Improving a minibinder against a phosphopantetheine-binding protein

The target is a phosphopantetheine-binding protein from Thermomonosporaceae.

Target sequence: MRPIPAQADSGDISFDIEVLRGEIAQVLDVTSGEIEDDANLVTLGLDSVKMMAMSARLRRYGVRLRFAHMVEQPTVAGWWRLTSGA

Starting binder sequence: MSKRLKRMIEDVAEELAELLKKAREEGDIEGVRRIKRIGRFFFRTVYRHIRKHGLDMEFYRRVRNEYKKYLQ

Co-folded model of the target and the binder:
């Protein structure tokens, strides 16, 4: 399994930043429109257990993020950059 | 407490321990400080979750104590 920017590798759903935002919104129980690209996800309530849940959800798209990197860049834009292989 | 959640907690603790060991071997003092801060956040919020839901506190203590060996 390797990160593949913006494309689904399992064939069901394309992965893009709006899919990422939607998954985060579901874990936080808010709407996608409430999460700005640079909003601090920890401040919005994304604790360690929710970050681990996000890691598991992202595997559906062939995306693997390390926990330490998720905590150090705790924003939609930051995680998107990590998934894009930069 | 599910086996899946236990495995994820162990995996994160192992990842943090490996990063801490590597940062020390490289003399990366700022890296050590960053990883320790991440570890405190991780264990604090996992503790809160386990306590809130009445989950396996003995498991939590075992994982935390193993991780503490890397904090020297």

All structures and outcomes here are computed predictions, not measurements.

Design 1. R24M+F41W ranks about level with the starting binder, which remains the incumbent. Binder position 24, in the first helix, makes no lasting contact with the target as either arginine or methionine. In the second helix, the binder's Phe41 lies against the target's Val42, Asp47, Ser48, Met51 and Val71, and tryptophan keeps these neighbors while also reaching Phe67. The binder's Val46 gains a backbone hydrogen bond to the target's Ser48, but its Thr45 loses one to that serine's backbone and leaves Asp47, and its Ile38 leaves Phe67. The gains and losses appear to cancel.

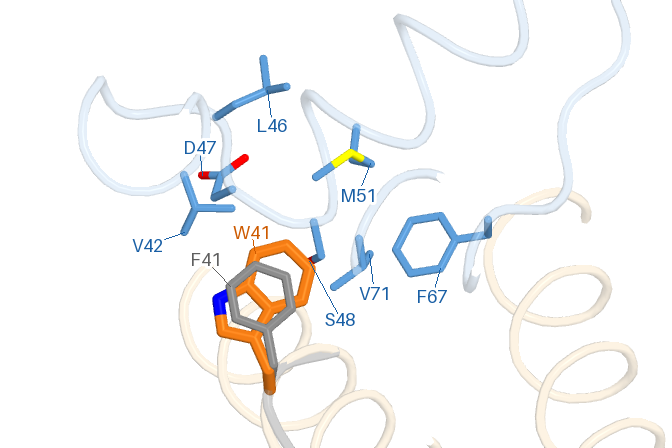
F41W beside the target's Val42, Met51, Phe67 and Val71, with the old side chain in gray, the new one in orange and target residues in blue. Only one of the repeated predictions is pictured each time, with dashes for its possible hydrogen bonds; the discussion ignores those that don't recur across predictions.

Design 2. With F41S, computed binding goes down, and the swap is dropped. Where the phenyl ring covered a largely nonpolar patch of the target, the small serine only grazes Ser48. The binder's Thr45 also loses its hydrogen bonds to that residue, and a new contact between the binder's Leu19 and the target's Arg66 does not compensate. The likely lesson is that position 41 needs enough bulk to cover the target's Val42, Met51 and Val71.

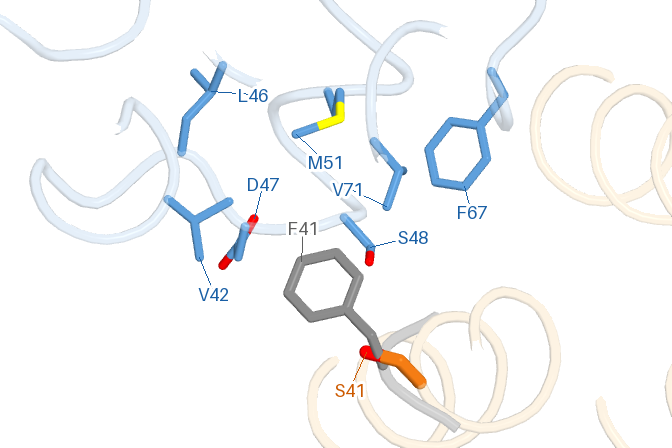
F41S with the target's Val42, Ser48, Met51 and Val71.

Design 3. F41W on its own leaves predicted affinity essentially unchanged, so the incumbent stays. The larger ring again reaches the target's Phe67, though this time it gives up Met51. As in design 1, the binder's Ile38 loses Phe67, and its Thr45 loses both the contact with Asp47 and the hydrogen bond to the backbone of Ser48. Tryptophan seems to fit the patch, but at some cost to its neighbors on the helix.

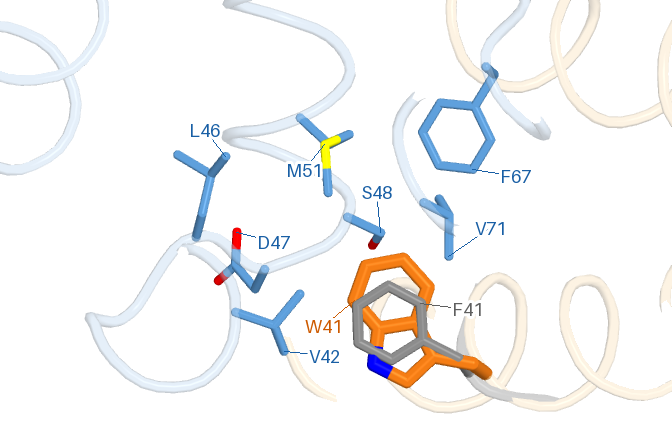
F41W among the target's Val42, Asp47, Ser48, Phe67 and Val71.

Design 4. R34Y+F41N ranks far lower and is discarded. No reliable bound arrangement emerges, so only the old contacts can guide an explanation. The binder's Arg34, in the second helix, formed a salt bridge with the target's Glu72, which uncharged tyrosine cannot reproduce. Asparagine at 41 puts a small polar group where an aromatic ring covered nonpolar side chains. Either change could be harmful, and their shares cannot be separated.

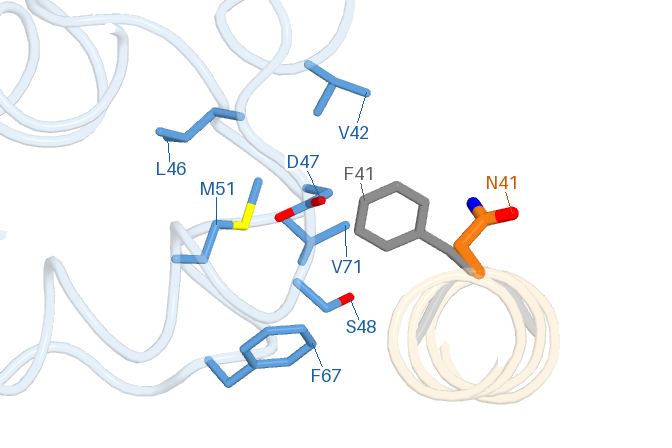
F41N, with the variant laid onto the incumbent's pose, near the target's Val42, Met51 and Val71.

Design 5. The predicted effect of L19E is negative, and leucine stays. In the binder's first helix, Leu19 only brushed the target's Arg66 and Ala68, whereas glutamate forms a salt bridge with Arg66. However, the binder's Glu15, one turn away, loses its hydrogen bond to the backbone of Ala68. An exposed salt bridge often earns little because water competes for both charges, and this one may come at the expense of a more useful interaction.

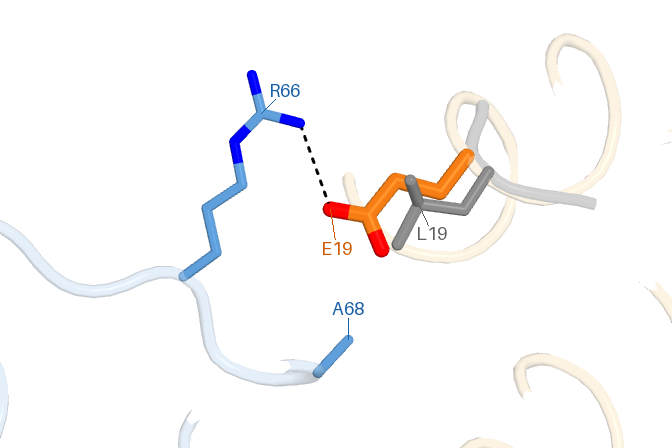
L19E next to the target's Arg66 and Ala68.

Design 6. L16M is computed to be unfavorable and is not kept. The binder's Leu16, also in the first helix, made only a glancing contact with the target's Ala68, and methionine makes none that persists. Other losses appear on the second helix, where Phe41 leaves the target's Met51, and Thr45 loses Asp47 and the hydrogen bond to the Ser48 backbone. Leucine may help hold the binder's helices in position, though the contacts do not establish this.

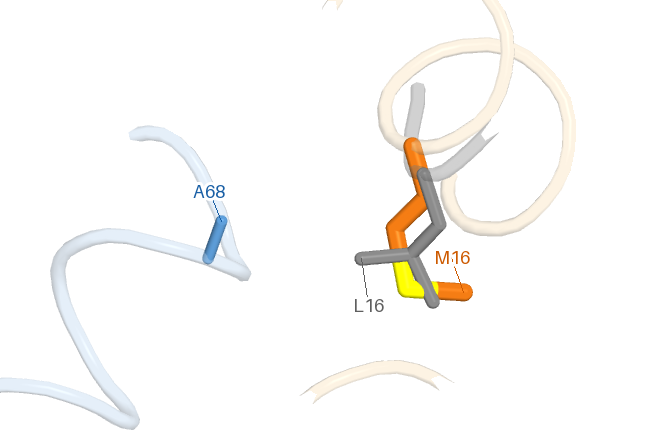
L16M near the target's Ala68.

Design 7. For E15N+F42I, predicted affinity decreases sharply, and the incumbent is retained. The complex cannot be modelled with confidence. Before the swaps, the binder's Glu15 lay along the target's Arg66 and Phe67 and hydrogen-bonded to the backbone of Phe67 and Ala68. Asparagine is shorter and uncharged, so it may fail to reach those backbone groups. On the second helix, the binder's Phe42 met the target's Ser48, Met52 and Phe67, and isoleucine offers them a different shape. Neither swap can be blamed alone.

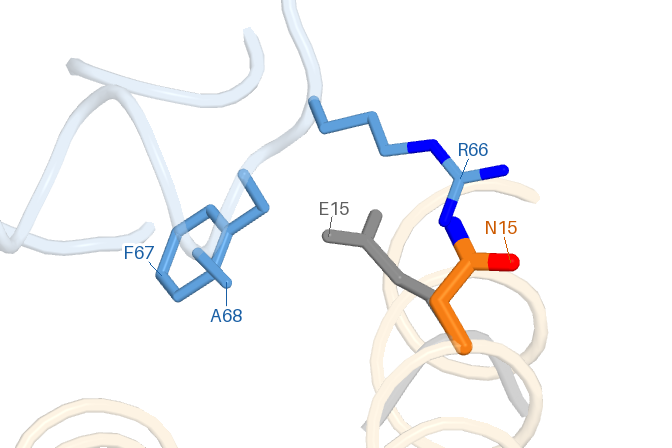
E15N, with the variant laid onto the incumbent's pose, beside the target's Arg66, Phe67 and Ala68.

Design 8. F41W+T45G ranks higher and becomes the incumbent, with both swaps carried forward. The binder's Trp41 covers everything phenylalanine did, adds the target's Phe67 as Ile38 lets go of it, and makes a backbone hydrogen bond to Ser48. One turn along, the binder's Thr45 had touched Asp47 and hydrogen-bonded to Ser48, while glycine hardly meets the target. Since F41W alone was neutral, T45G makes the difference in this background, although it is untested beside Phe41. Removing the side chain plausibly lets the helix settle closer to Ser48, which would outweigh threonine's lost hydrogen bonds.

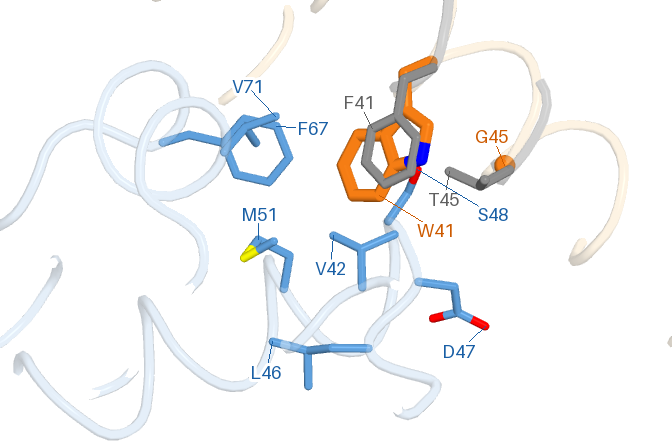
F41W+T45G with the target's Val42, Asp47, Ser48, Met51, Phe67 and Val71.

Design 9. Computed binding goes up with F42T, which joins the earlier swaps in a new incumbent. The binder's Phe42 had rested against the target's Met52 and Phe67, with a backbone hydrogen bond to Ser48. Threonine keeps that bond and the Phe67 contact, gives up Met52 and fits against Ser48 itself. The neighboring Trp41 loses its touch on Phe67. The contacts alone do not explain the gain, but a compact side chain may suit the close approach to Ser48 better than a ring does.

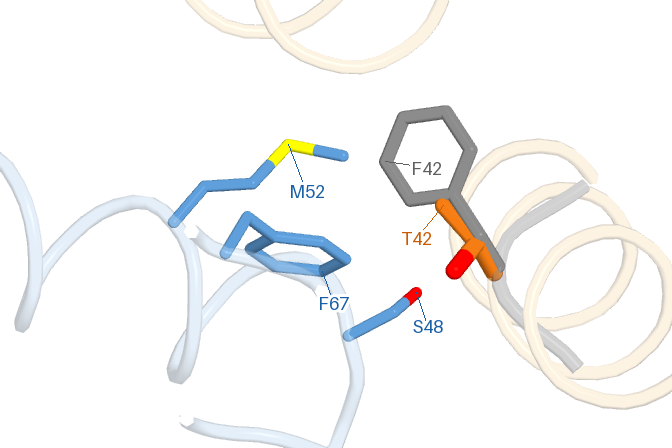
F42T with the target's Ser48, Met52 and Phe67.

Design 10. I38M+T42S ranks lower than the incumbent, and neither swap is adopted. At binder position 38, in the second helix, methionine meets the same target residues as isoleucine: Ala68, Val71 and Glu72. Serine at 42 keeps the backbone hydrogen bond and the Phe67 contact but no longer nestles against Ser48. The target's Arg66 also trades its contact with the binder's Leu19 for a salt bridge with the binder's Glu18. Losing threonine's methyl group may loosen the fit, or methionine's flexibility may be the cost.

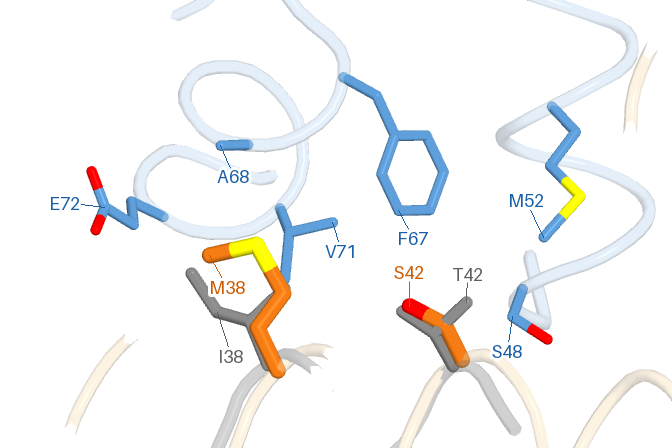
I38M+T42S with the target's Ser48, Phe67, Ala68, Val71 and Glu72.

Design 11. W41Q+H49M has a strongly negative predicted effect and is set aside. Glutamine at binder position 41 abandons the target's Val42, Asp47, Met51 and Val71 and only skims Ser48. Further along the second helix, methionine touches the target's Val49 just as histidine did. The binder's Val46 picks up Met52, while its Thr42 loses close contact with Ser48. The swaps are not separated, but the lost ring is the likelier cause, since serine alone at 41 also uncovered this patch and ranked lower.

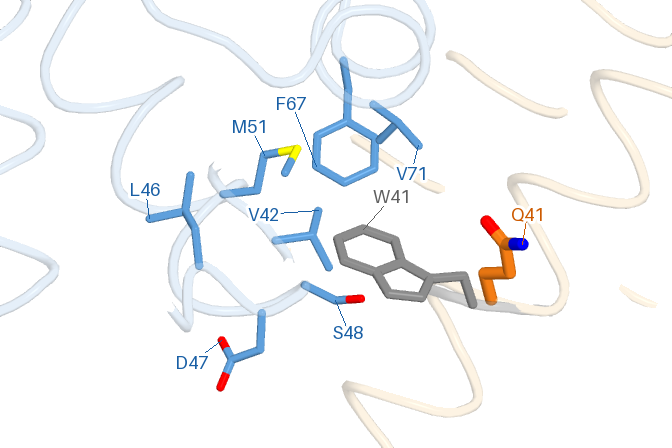
W41Q facing the target's Val42, Ser48, Met51 and Val71.

Design 12. R4E+G45H is computed to be highly unfavorable, so the incumbent stands. Near the start of the binder's first helix, Arg4 sat close to the like-charged Arg60 of the target. Glutamate removes that repulsion but forms no salt bridge, only lightly touching Ala56. At 45, glycine sat lightly by the target's Ser48 and Val49, whereas histidine presses against Asp47. Bulk here may undo the close approach that glycine allowed, which would agree with design 8, though R4E could also contribute.

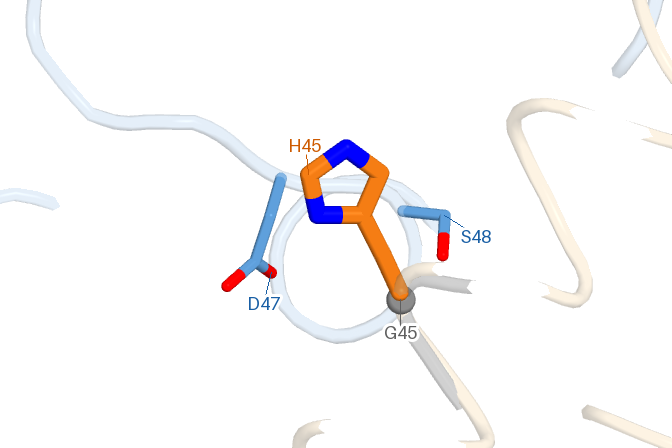
G45H beside the target's Asp47 and Ser48.

Design 13. L5F makes no clear difference to computed binding and is not carried forward. The binder's Leu5, early in the first helix, was just within reach of the target's Val49, and phenylalanine makes fuller contact with it. A nonpolar ring is chemically suited to a valine neighbor, but this contact probably lies too near the edge of the interface to add much.

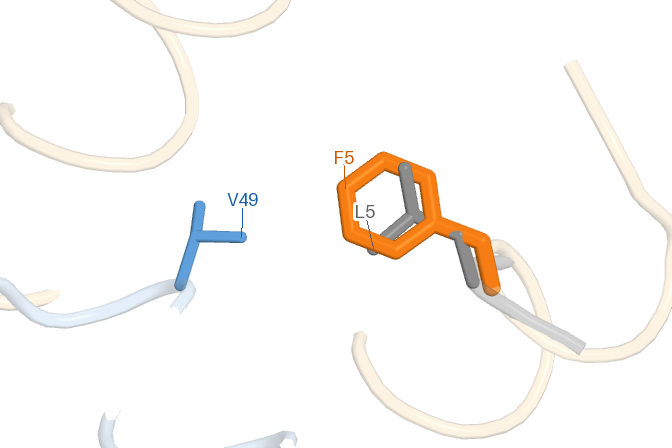
L5F next to the target's Val49.

Design 14. With T42Q, predicted affinity decreases greatly, and threonine is kept. Glutamine preserves the backbone hydrogen bond to the target's Ser48 and the contacts with Ser48 and Phe67, and it reaches Met52 as well. The binder's Ile38 also regains Phe67. These added contacts do not account for the drop. One possibility is that a long, flexible side chain with a polar amide is costly to bury beside Met52 and Phe67, where both phenylalanine and the compact threonine were tolerated.

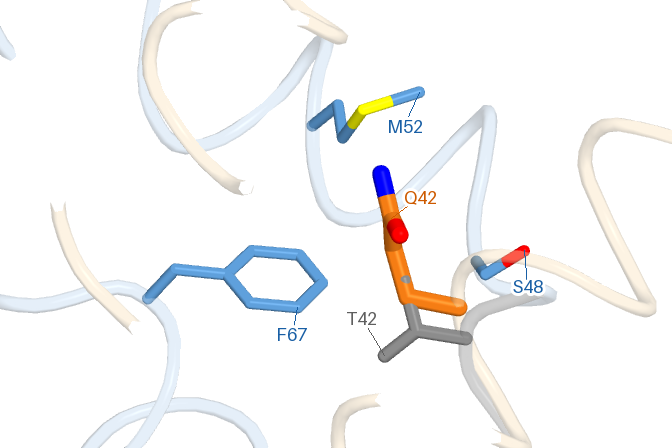
T42Q among the target's Ser48, Met52 and Phe67.

Design 15. L5Y ranks lower, leaving the incumbent in place. Tyrosine loses the faint contact that the binder's Leu5 had with the target's Val49, although the binder's Met8 newly touches Ala53. Phenylalanine was neutral here, which points to the added hydroxyl group. It may favor a position in water that turns the ring away from the valine.

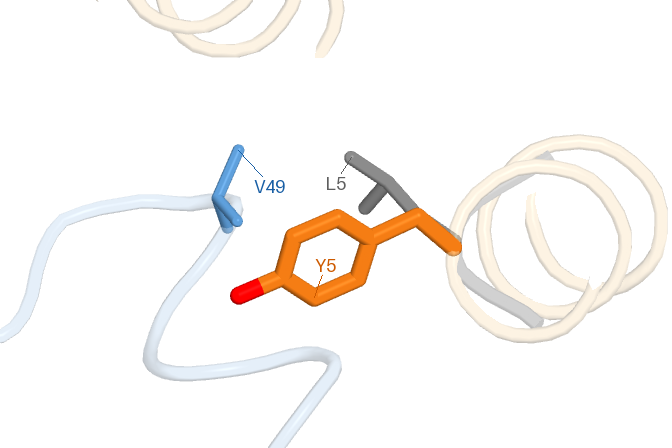
L5Y near the target's Val49.

Design 16. Computed binding goes down steeply for E15F+R34L, and both swaps are rejected. Phenylalanine at binder position 15 still lies against the target's Arg66 and Phe67, but it cannot make glutamate's hydrogen bonds to the backbone of Phe67 and Ala68. Leucine at 34 likewise touches the target's Glu72 without arginine's salt bridge. The binder's Leu19 also loses Arg66, and its Ile38 loses Glu72. Nonpolar contact seems a poor substitute for these polar interactions, though the pair does not show which loss matters more.

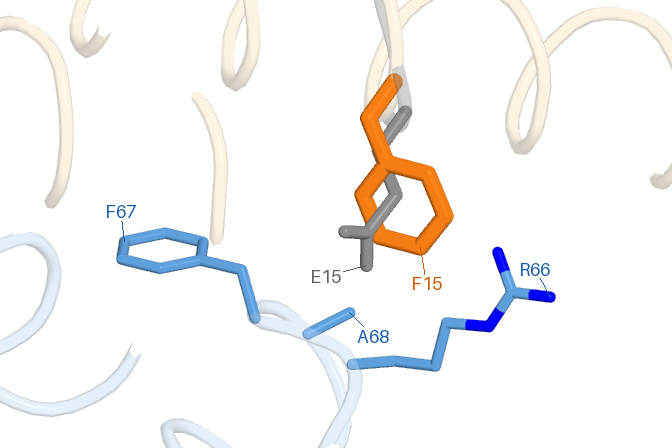
E15F against the target's Arg66, Phe67 and Ala68.

The best binder overall is design 9, carrying F41W+F42T+T45G. It ranks far higher than the starting binder, and its interface is predicted with confidence.

Final binder sequence: MSKRLKRMIEDVAEELAELLKKAREEGDIEGVRRIKRIGRWTFRGVYRHIRKHGLDMEFYRRVRNEYKKYLQ

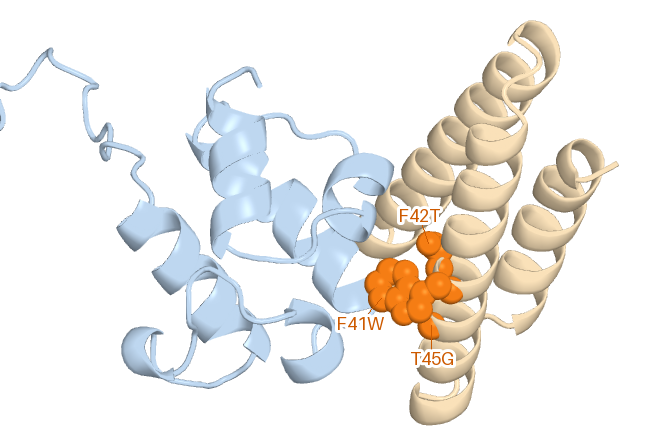
The final complex, with the target in pale blue, the binder in pale orange and the side chains that differ from the start as orange spheres.

For this target, the predictions favor a large aromatic residue at binder position 41, covering the target's Val42, Met51 and Val71, with compact residues nearby. Threonine at 42 and glycine at 45 appear to let the second helix approach the target's Ser48, where the binder's Thr42 and Val46 make backbone hydrogen bonds. Nonpolar binder residues supply much of the remaining contact: Met8, Ile9 and Val12 against Met52, Val12 also against Phe67, and Ile38 against Ala68 and Val71.

The predictions also favor keeping the binder's Glu15 for the backbone of the target's Phe67 and Ala68, and its Arg34 for Glu72, although each was changed only in paired swaps. Leucine is preferred to methionine at binder position 16 and to glutamate at 19. They argue against nonaromatic polar residues at 41, glutamine at 42, tyrosine at 5 and probably bulk at 45. Around Ser48, a close fit appears to count for more than extra side-chain contacts.